An arginine, its long charged side chain projecting from a β-strand, marked the site on adenylosuccinate synthase from Methylobacteriaceae where a 91-residue helical minibinder was modelled. Nearby lay a leucine, a valine and several threonines, bordered by lysines. All structures and binding effects described here were predicted by computer rather than measured in a laboratory.

Target: MKTHAIPLFLALSLATGHVLAHGEAPQAVHGGLVQEAQEMWLELVVKGTEVTVYVLDEARKPVPASQIVGTATVLVGGKSYKVDLSPTGANSVQGTLPVAATSQIVATVSLKIGGKAATARFTNKA

Starting binder: NNSLFLSEEEKEELYQLIMNQFFQILDMAQDAPSEQEAQRYLRNFRRTLKRYKKMFKEMGIDEEFLSQLDGIIEFILDVIADTEEEFEANQ

A model of the two together, with the target as the first chain:
């Protein structure tokens, strides 16, 4: 049993890994963190005081920024900051923190996209 | 009622230990089988943080450190509230 379990586990991991990679989150093309919410994909980029969210729909196509309304809440140095996000690119919305973020990212993004509410949580375990 | 005096370095280490616990809770919440389970993990950790805060206050840890725990607690409450609004909006 033990010997048979080891080969089966490895085979399942490899096959499942290829299937999961094929159906997994899109690559972070902006150097941020990617999370799924309501079958959409959100990429969060936090650089200094800038908080940017890029949105792809369920078919991984850019969602026009004009359809996106929401906030980001970021924990920096033991304080929680909530900022409004405004269109800044084709499929991105951005807000500004009152203090610069550290390398340790803990954030929540709450969006309304075409009337659908979507919330995602982000952390990078730094 | 014992007093505890920590250096700034020791307080930073303690904060980072608590943040490491919080990172683990956020990972569990993100991988949870339902949003209800995710919120339960967050609520339980909020209760743990309140317990930590009470214990540290009784030990005499300064209010600036305790306010950092309040920041984590406030963040958790905002996450829970946003998620409840999402659930109601999408019904």
């Amino acid at each position: 049993m033990k010997t048979h379990a080891i080969p089966l586990f490895l085979a399942l991991s490899l096959a499942t890994g290829h299937v999961l990679a094929h159906g997994e989150a899109p690559q972070a093309v902006h150097g941020g963190l990617v999370q799924e919410a309501q079958e959409m994909w959100l990429e969060l980029v936090v650089k200094g005081t800038e908080v940017t969210v890029y949105v792809l729909d369920e078919a991984r196509k850019p969602v026009p920024a004009s359809q996106i309304v929401g906030t980001a809440t970021v924990l920096v140095g033991g304080k929680s900051y909530k900022v409004d996000l405004s269109p800044t690119g084709a499929n991105s919305v951005q807000g500004t923190l009152p203090v610069a973020a550290t390398s340790q990212i803990v954030a929540t993004v709450s969006l309304k996209i075409g009337g659908k509410a979507a919330t995602a949580r982000f952390t990078n375990k730094a | 009622n014992n007093s505890l005096f920590l250096s700034e370095e020791e307080k930073e280490e303690l904060y980072q230990l608590i943040m490491n616990q919080f990172f683990q809770i956020l990972d569990m919440a993100q991988d949870a089988p339902s949003e209800q389970e995710a919120q339960r993990y967050l609520r339980n950790f909020r209760r743990t943080l309140k317990r930590y805060k009470k214990m540290f206050k009784e030990m005499g840890i300064d209010e600036e450190f305790l306010s950092q725990l309040d920041g984590i607690i406030e963040f958790i409450l905002d996450v829970i509230a946003d998620t409840e609004e999402e659930f109601e909006a999408n019904q």

Each mutant was built from and compared with the parent, the best design up to that point.

Met19Glu replaced a helix 1 methionine that rested against target Leu75. The variant was predicted to bind far worse. The glutamate only grazed target Gln104, the binder shifted, and its Tyr15 and Gln16 lost their hydrogen bonds. A carboxylate probably could not repay the cost of shedding water beside a leucine.

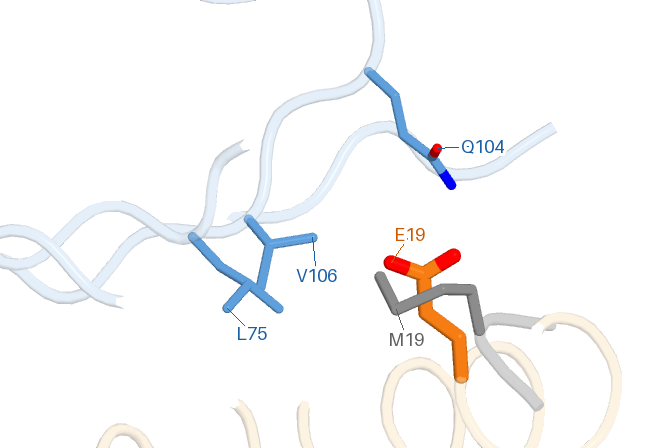
Met19Glu is shown near Leu75, Gln104 and Val106, with the old side chain gray, the new one orange and target residues blue. In every panel, a dashed line is a polar contact in that particular model; a bond that most other predictions lack is treated as absent in the text.

Phe22Met/Glu86Gln changed another neighbor of target Leu75, along with a helix 3 glutamate that hydrogen-bonded to target Gln38 and Thr119. This mutant was a weaker predicted binder than the parent. In a shifted pose, Met22 brushed target Val106, while Gln86 met target Ser110 and the Leu111 backbone. Losing the aromatic ring may have loosened the packing, though either substitution could have been responsible.

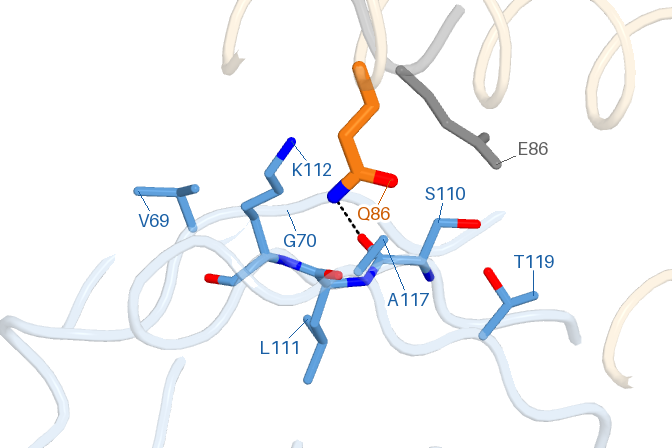
Glu86Gln is shown with target Ser110, Leu111, Ala117 and Thr119.

Val79Leu/Glu86Phe altered the same glutamate and a helix 3 valine lying against target Thr108 and Arg121. The computed result was a large loss of binding. No reliable pose emerged, so crowding by the two larger side chains was only a possible explanation.

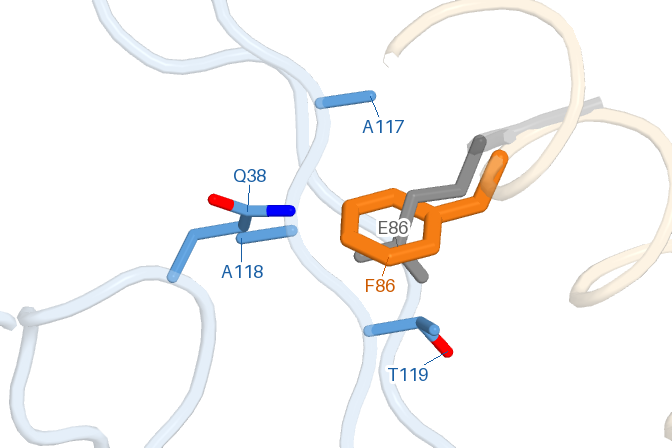
Glu86Phe is shown with target Gln38, Ala117, Ala118 and Thr119.

Tyr15Leu/Leu42Gly removed a helix 1 tyrosine bonded to the backbone of target Gly78 and a helix 2 leucine with no steady target contact. Predicted affinity fell sharply. The complex could not be modelled with confidence. Leucine lacks tyrosine's hydrogen-bonding hydroxyl and glycine tends to destabilize helices, so both interface and fold may have suffered.

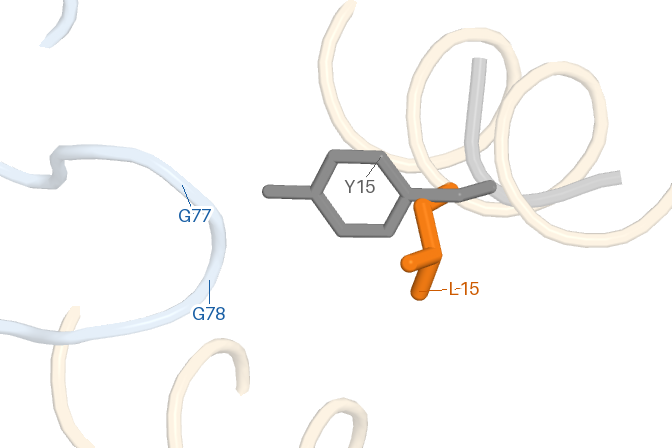
Tyr15Leu is laid onto the parent's pose beside target Gly77 and Gly78.

Ala29Leu/Glu86Lys changed an alanine just within reach of target Arg121 and the glutamate bonded to target Gln38 and Thr119. Carrying both, the binder was expected to bind far worse than the parent. Its placement became uncertain, perhaps because leucine crowded the arginine or lysine was unwelcome on a surface already rich in positive charge.

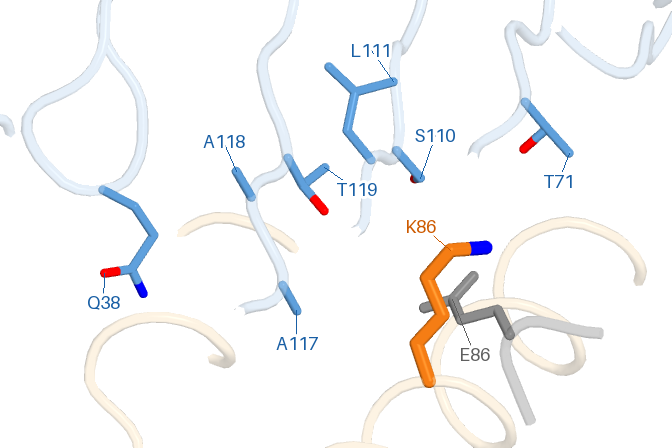
Glu86Lys is shown with target Gln38, Ser110, Ala117 and Thr119.

Ile72Val/Asp82Ser shortened two helix 3 residues: an isoleucine that grazed target Leu75 and an aspartate that formed a salt bridge with target Lys82. The variant was predicted to bind much worse. Both new side chains made only faint contact, and binder Phe22 and Val79 came away from target Leu75 and Thr108, respectively. The central packing seemed to have slackened, although neither substitution was tested alone.

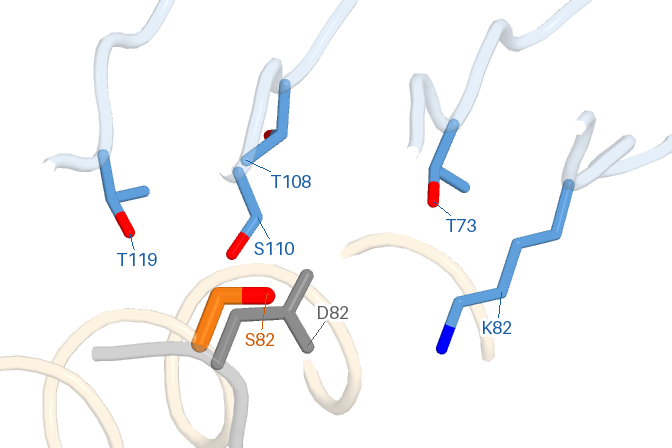
Asp82Ser is shown with target Lys82, Thr108, Ser110 and Thr119.

Gln16His/Gln30Lys replaced helix 1 glutamines that hydrogen-bonded to target Gln104 and Gln35, respectively. This mutant was modelled as a weaker binder than the parent. His16 had no steady partner and Lys30 scarcely reached target Gln35, so the two missing bonds were a likely cause.

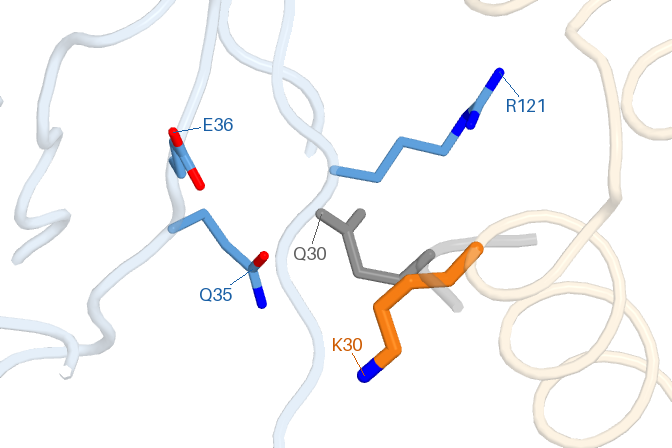
Gln30Lys is shown with target Gln35, Glu36 and Arg121.

Asn90Gln lengthened a residue at the end of helix 3 that touched target Ala117 and bonded to its backbone. The prediction was essentially no change in binding, and the parent was retained. Glutamine kept both interactions, suggesting that either amide could serve, while contacts elsewhere were both gained and lost.

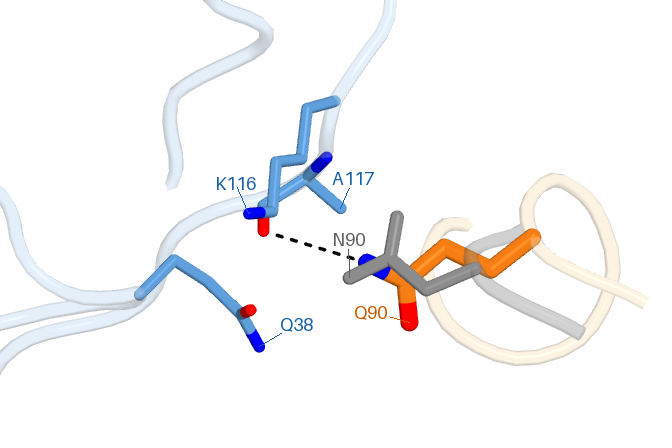
Asn90Gln is shown with target Gln38, Lys116 and Ala117.

Gly71His added a side chain where helix 3 skimmed target Leu75, Gly78, Lys79 and Ser80. It greatly weakened predicted affinity. The histidine pressed against target Gly78 and Lys79, the pose moved, and binder Tyr15 and Gln16 lost their hydrogen bonds. This close approach probably left too little room for a ring.

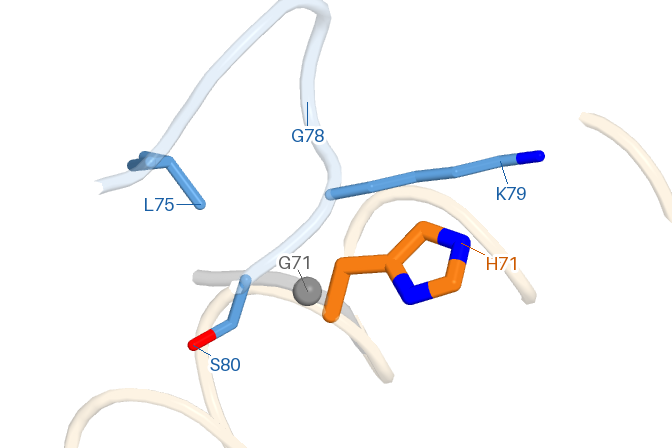
Gly71His is shown with target Leu75, Gly78, Lys79 and Ser80.

Asp27Lys/Glu74Asn changed a helix 1 aspartate paired with target Lys125 and a helix 3 glutamate resting on target Ser80. With these substitutions, the binder was expected to bind far worse than the parent. There was no dependable pose to inspect, but repulsion between the new lysine and target Lys125 was a plausible contributor.

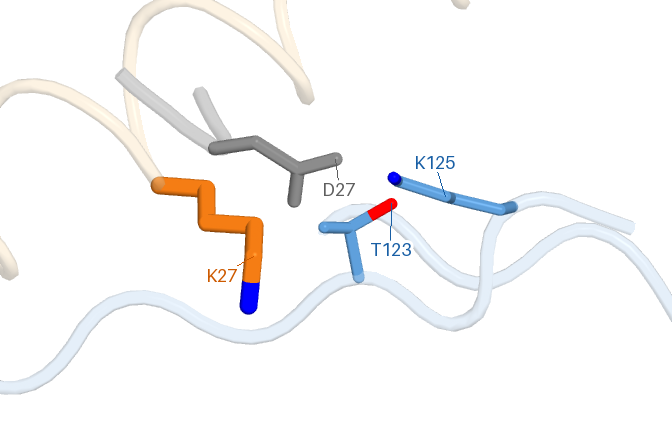
Asp27Lys is laid onto the parent's pose near target Thr123 and Lys125.

Gln68Lys/Asp82Ser replaced a helix 3 glutamine lying against target Gly78 and the aspartate paired with target Lys82. The variant was predicted to bind better and became the parent. Lys68 kept the glycine contact, and Ser82 lightly touched target Ser110 and Thr119. Binder Asp78 took over the salt bridge to target Lys82 and hydrogen-bonded to target Thr73, a handover that may explain the gain. Asp82Ser had now appeared in both a loss and a gain, showing why a substitution cannot be judged from a single pairing.

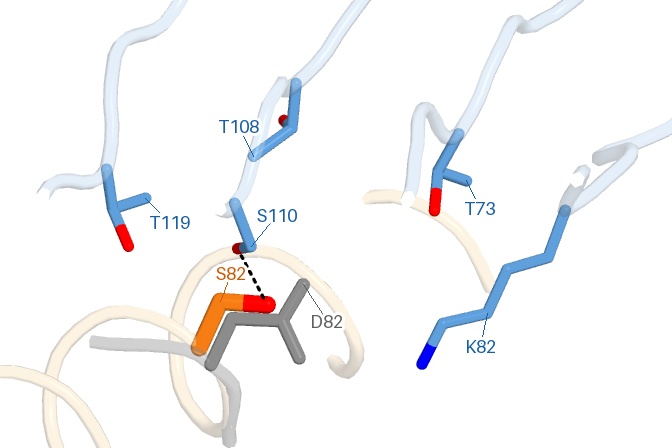
Asp82Ser is shown with target Thr73, Lys82, Ser110 and Thr119.

Glu35Lys/Ala89Arg altered the helix 2 glutamate that formed a salt bridge with target Arg121 and an alanine that brushed target Ala117. This mutant was a far weaker predicted binder than the new parent. Neither new residue held a steady target contact. Turning attraction to the arginine into repulsion seemed the likelier cause, though Arg89 could have contributed.

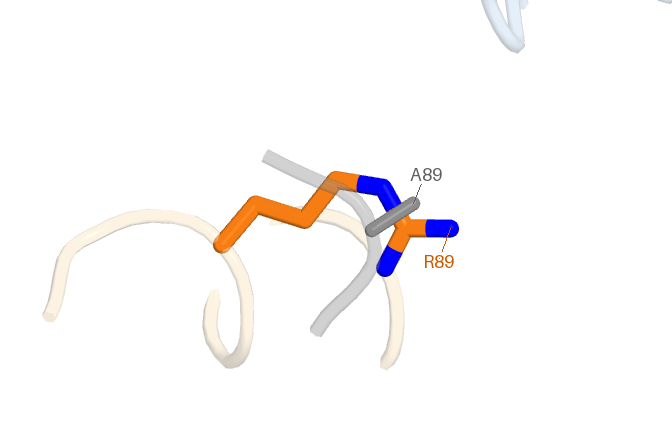
Ala89Arg is shown with the parent laid onto the mutant's pose and no target residue close enough to draw.

Gln30Asn shortened the helix 1 amide that bonded to target Gln35. The computed result was a gain in binding, and the substitution was carried forward. Asn30 switched to target Arg121, hydrogen-bonding to both its backbone and its side chain. The backbone of binder Ala29 also bonded to that arginine, and binder Phe22 and Leu26 settled against target Val106. The shorter side chain apparently let helix 1 sit more snugly.

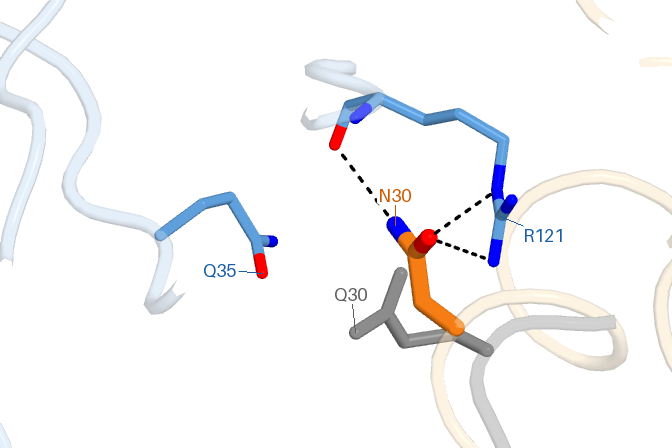
Gln30Asn is shown with target Gln35 and Arg121.

Asp27Asn/Glu86Val removed two negative charges, one paired with target Lys125 and the other bonded to target Gln38 beside Ala117 and Ala118. Predicted affinity improved, making this mutant the parent. Asn27 bonded to the backbone of target Lys125, Val86 nestled against target Gln38, Ala117, Ala118 and Thr119, and binder Ser82 gained a hydrogen bond to target Ser110. A compact nonpolar side chain may have suited the two alanines, but the credit could not be divided between the substitutions.

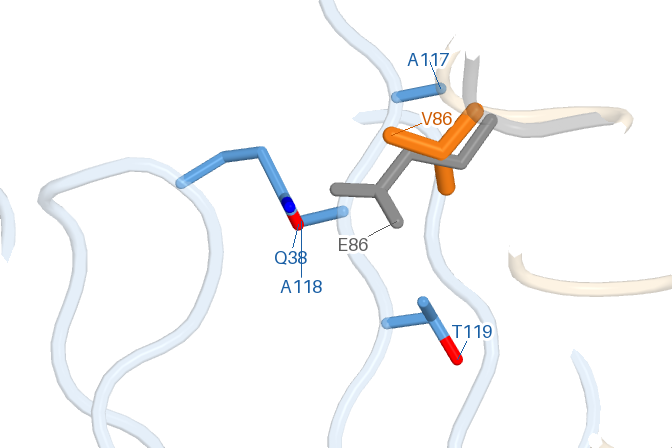
Glu86Val is shown with target Gln38, Ala117, Ala118 and Thr119.

Thr83Val swapped a hydroxyl for a methyl on a helix 3 residue that lightly touched target Thr119 and Arg121. Carrying it, the binder was predicted to bind far worse than the parent. Valine leaned on target Thr119, but the pose shifted, separating binder Tyr15 from target Gly78 and binder Phe22 from target Leu75. The hydroxyl may have suited these polar surroundings, although its sparse contacts did not explain so large an effect.

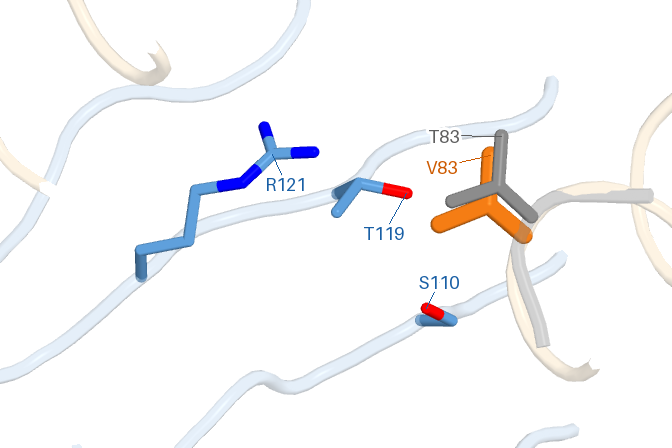
Thr83Val is shown near target Ser110, Thr119 and Arg121, with the parent laid onto the mutant's pose.

Ile18Val/Asn20Asp changed two helix 1 residues without steady target contacts. The variant was predicted to bind about as well and was not kept. Neither replacement engaged the target, which probably explained the tolerance.

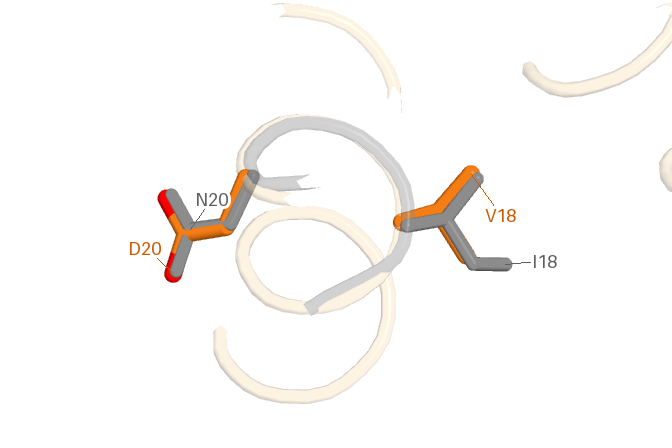
Ile18Val/Asn20Asp is shown with no target residue close enough to draw.

The best design was Asp27Asn/Gln30Asn/Gln68Lys/Asp82Ser/Glu86Val, which had a confidently modelled interface and was predicted to bind far better than the starting binder.

Final binder: NNSLFLSEEEKEELYQLIMNQFFQILNMANDAPSEQEAQRYLRNFRRTLKRYKKMFKEMGIDEEFLSKLDGIIEFILDVIASTEEVFEANQ

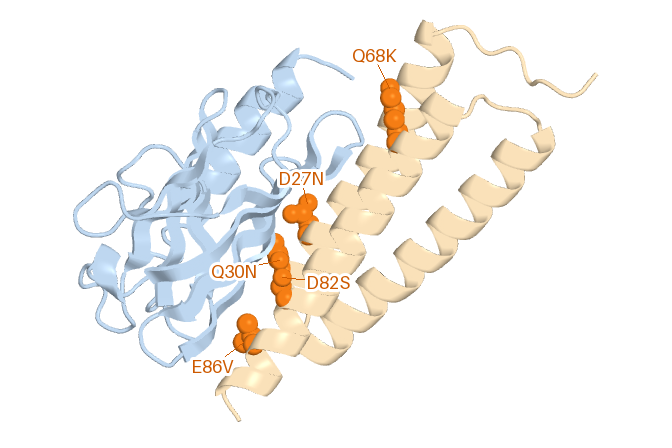
The whole final complex is shown with the target pale blue, the binder pale orange and the side chains that differ from the start as orange spheres.

The predictions favored a nonpolar center, with binder Met19, Phe22, Phe23, Leu26, Phe75 and Val79 covering the patch formed by target Leu75, Val106 and Thr108. At target Arg121, they favored a short amide at binder position 30 and an acid at 35. Around this center, binder Tyr15, Asn27 and an amide at 90 bonded to the target's backbone, while Gln16, Asp78 and Ser82 met its polar side chains. At binder position 86, compact valine accompanied a gain, whereas glutamine, phenylalanine and lysine accompanied losses, always alongside a second substitution.

The predictions argued against an acid at binder position 19, a bulky residue in place of Gly71 and valine in place of Thr83. Less directly, the paired mutants warned against glycine within helix 2 and against placing lysines opposite target Arg121 or Lys125.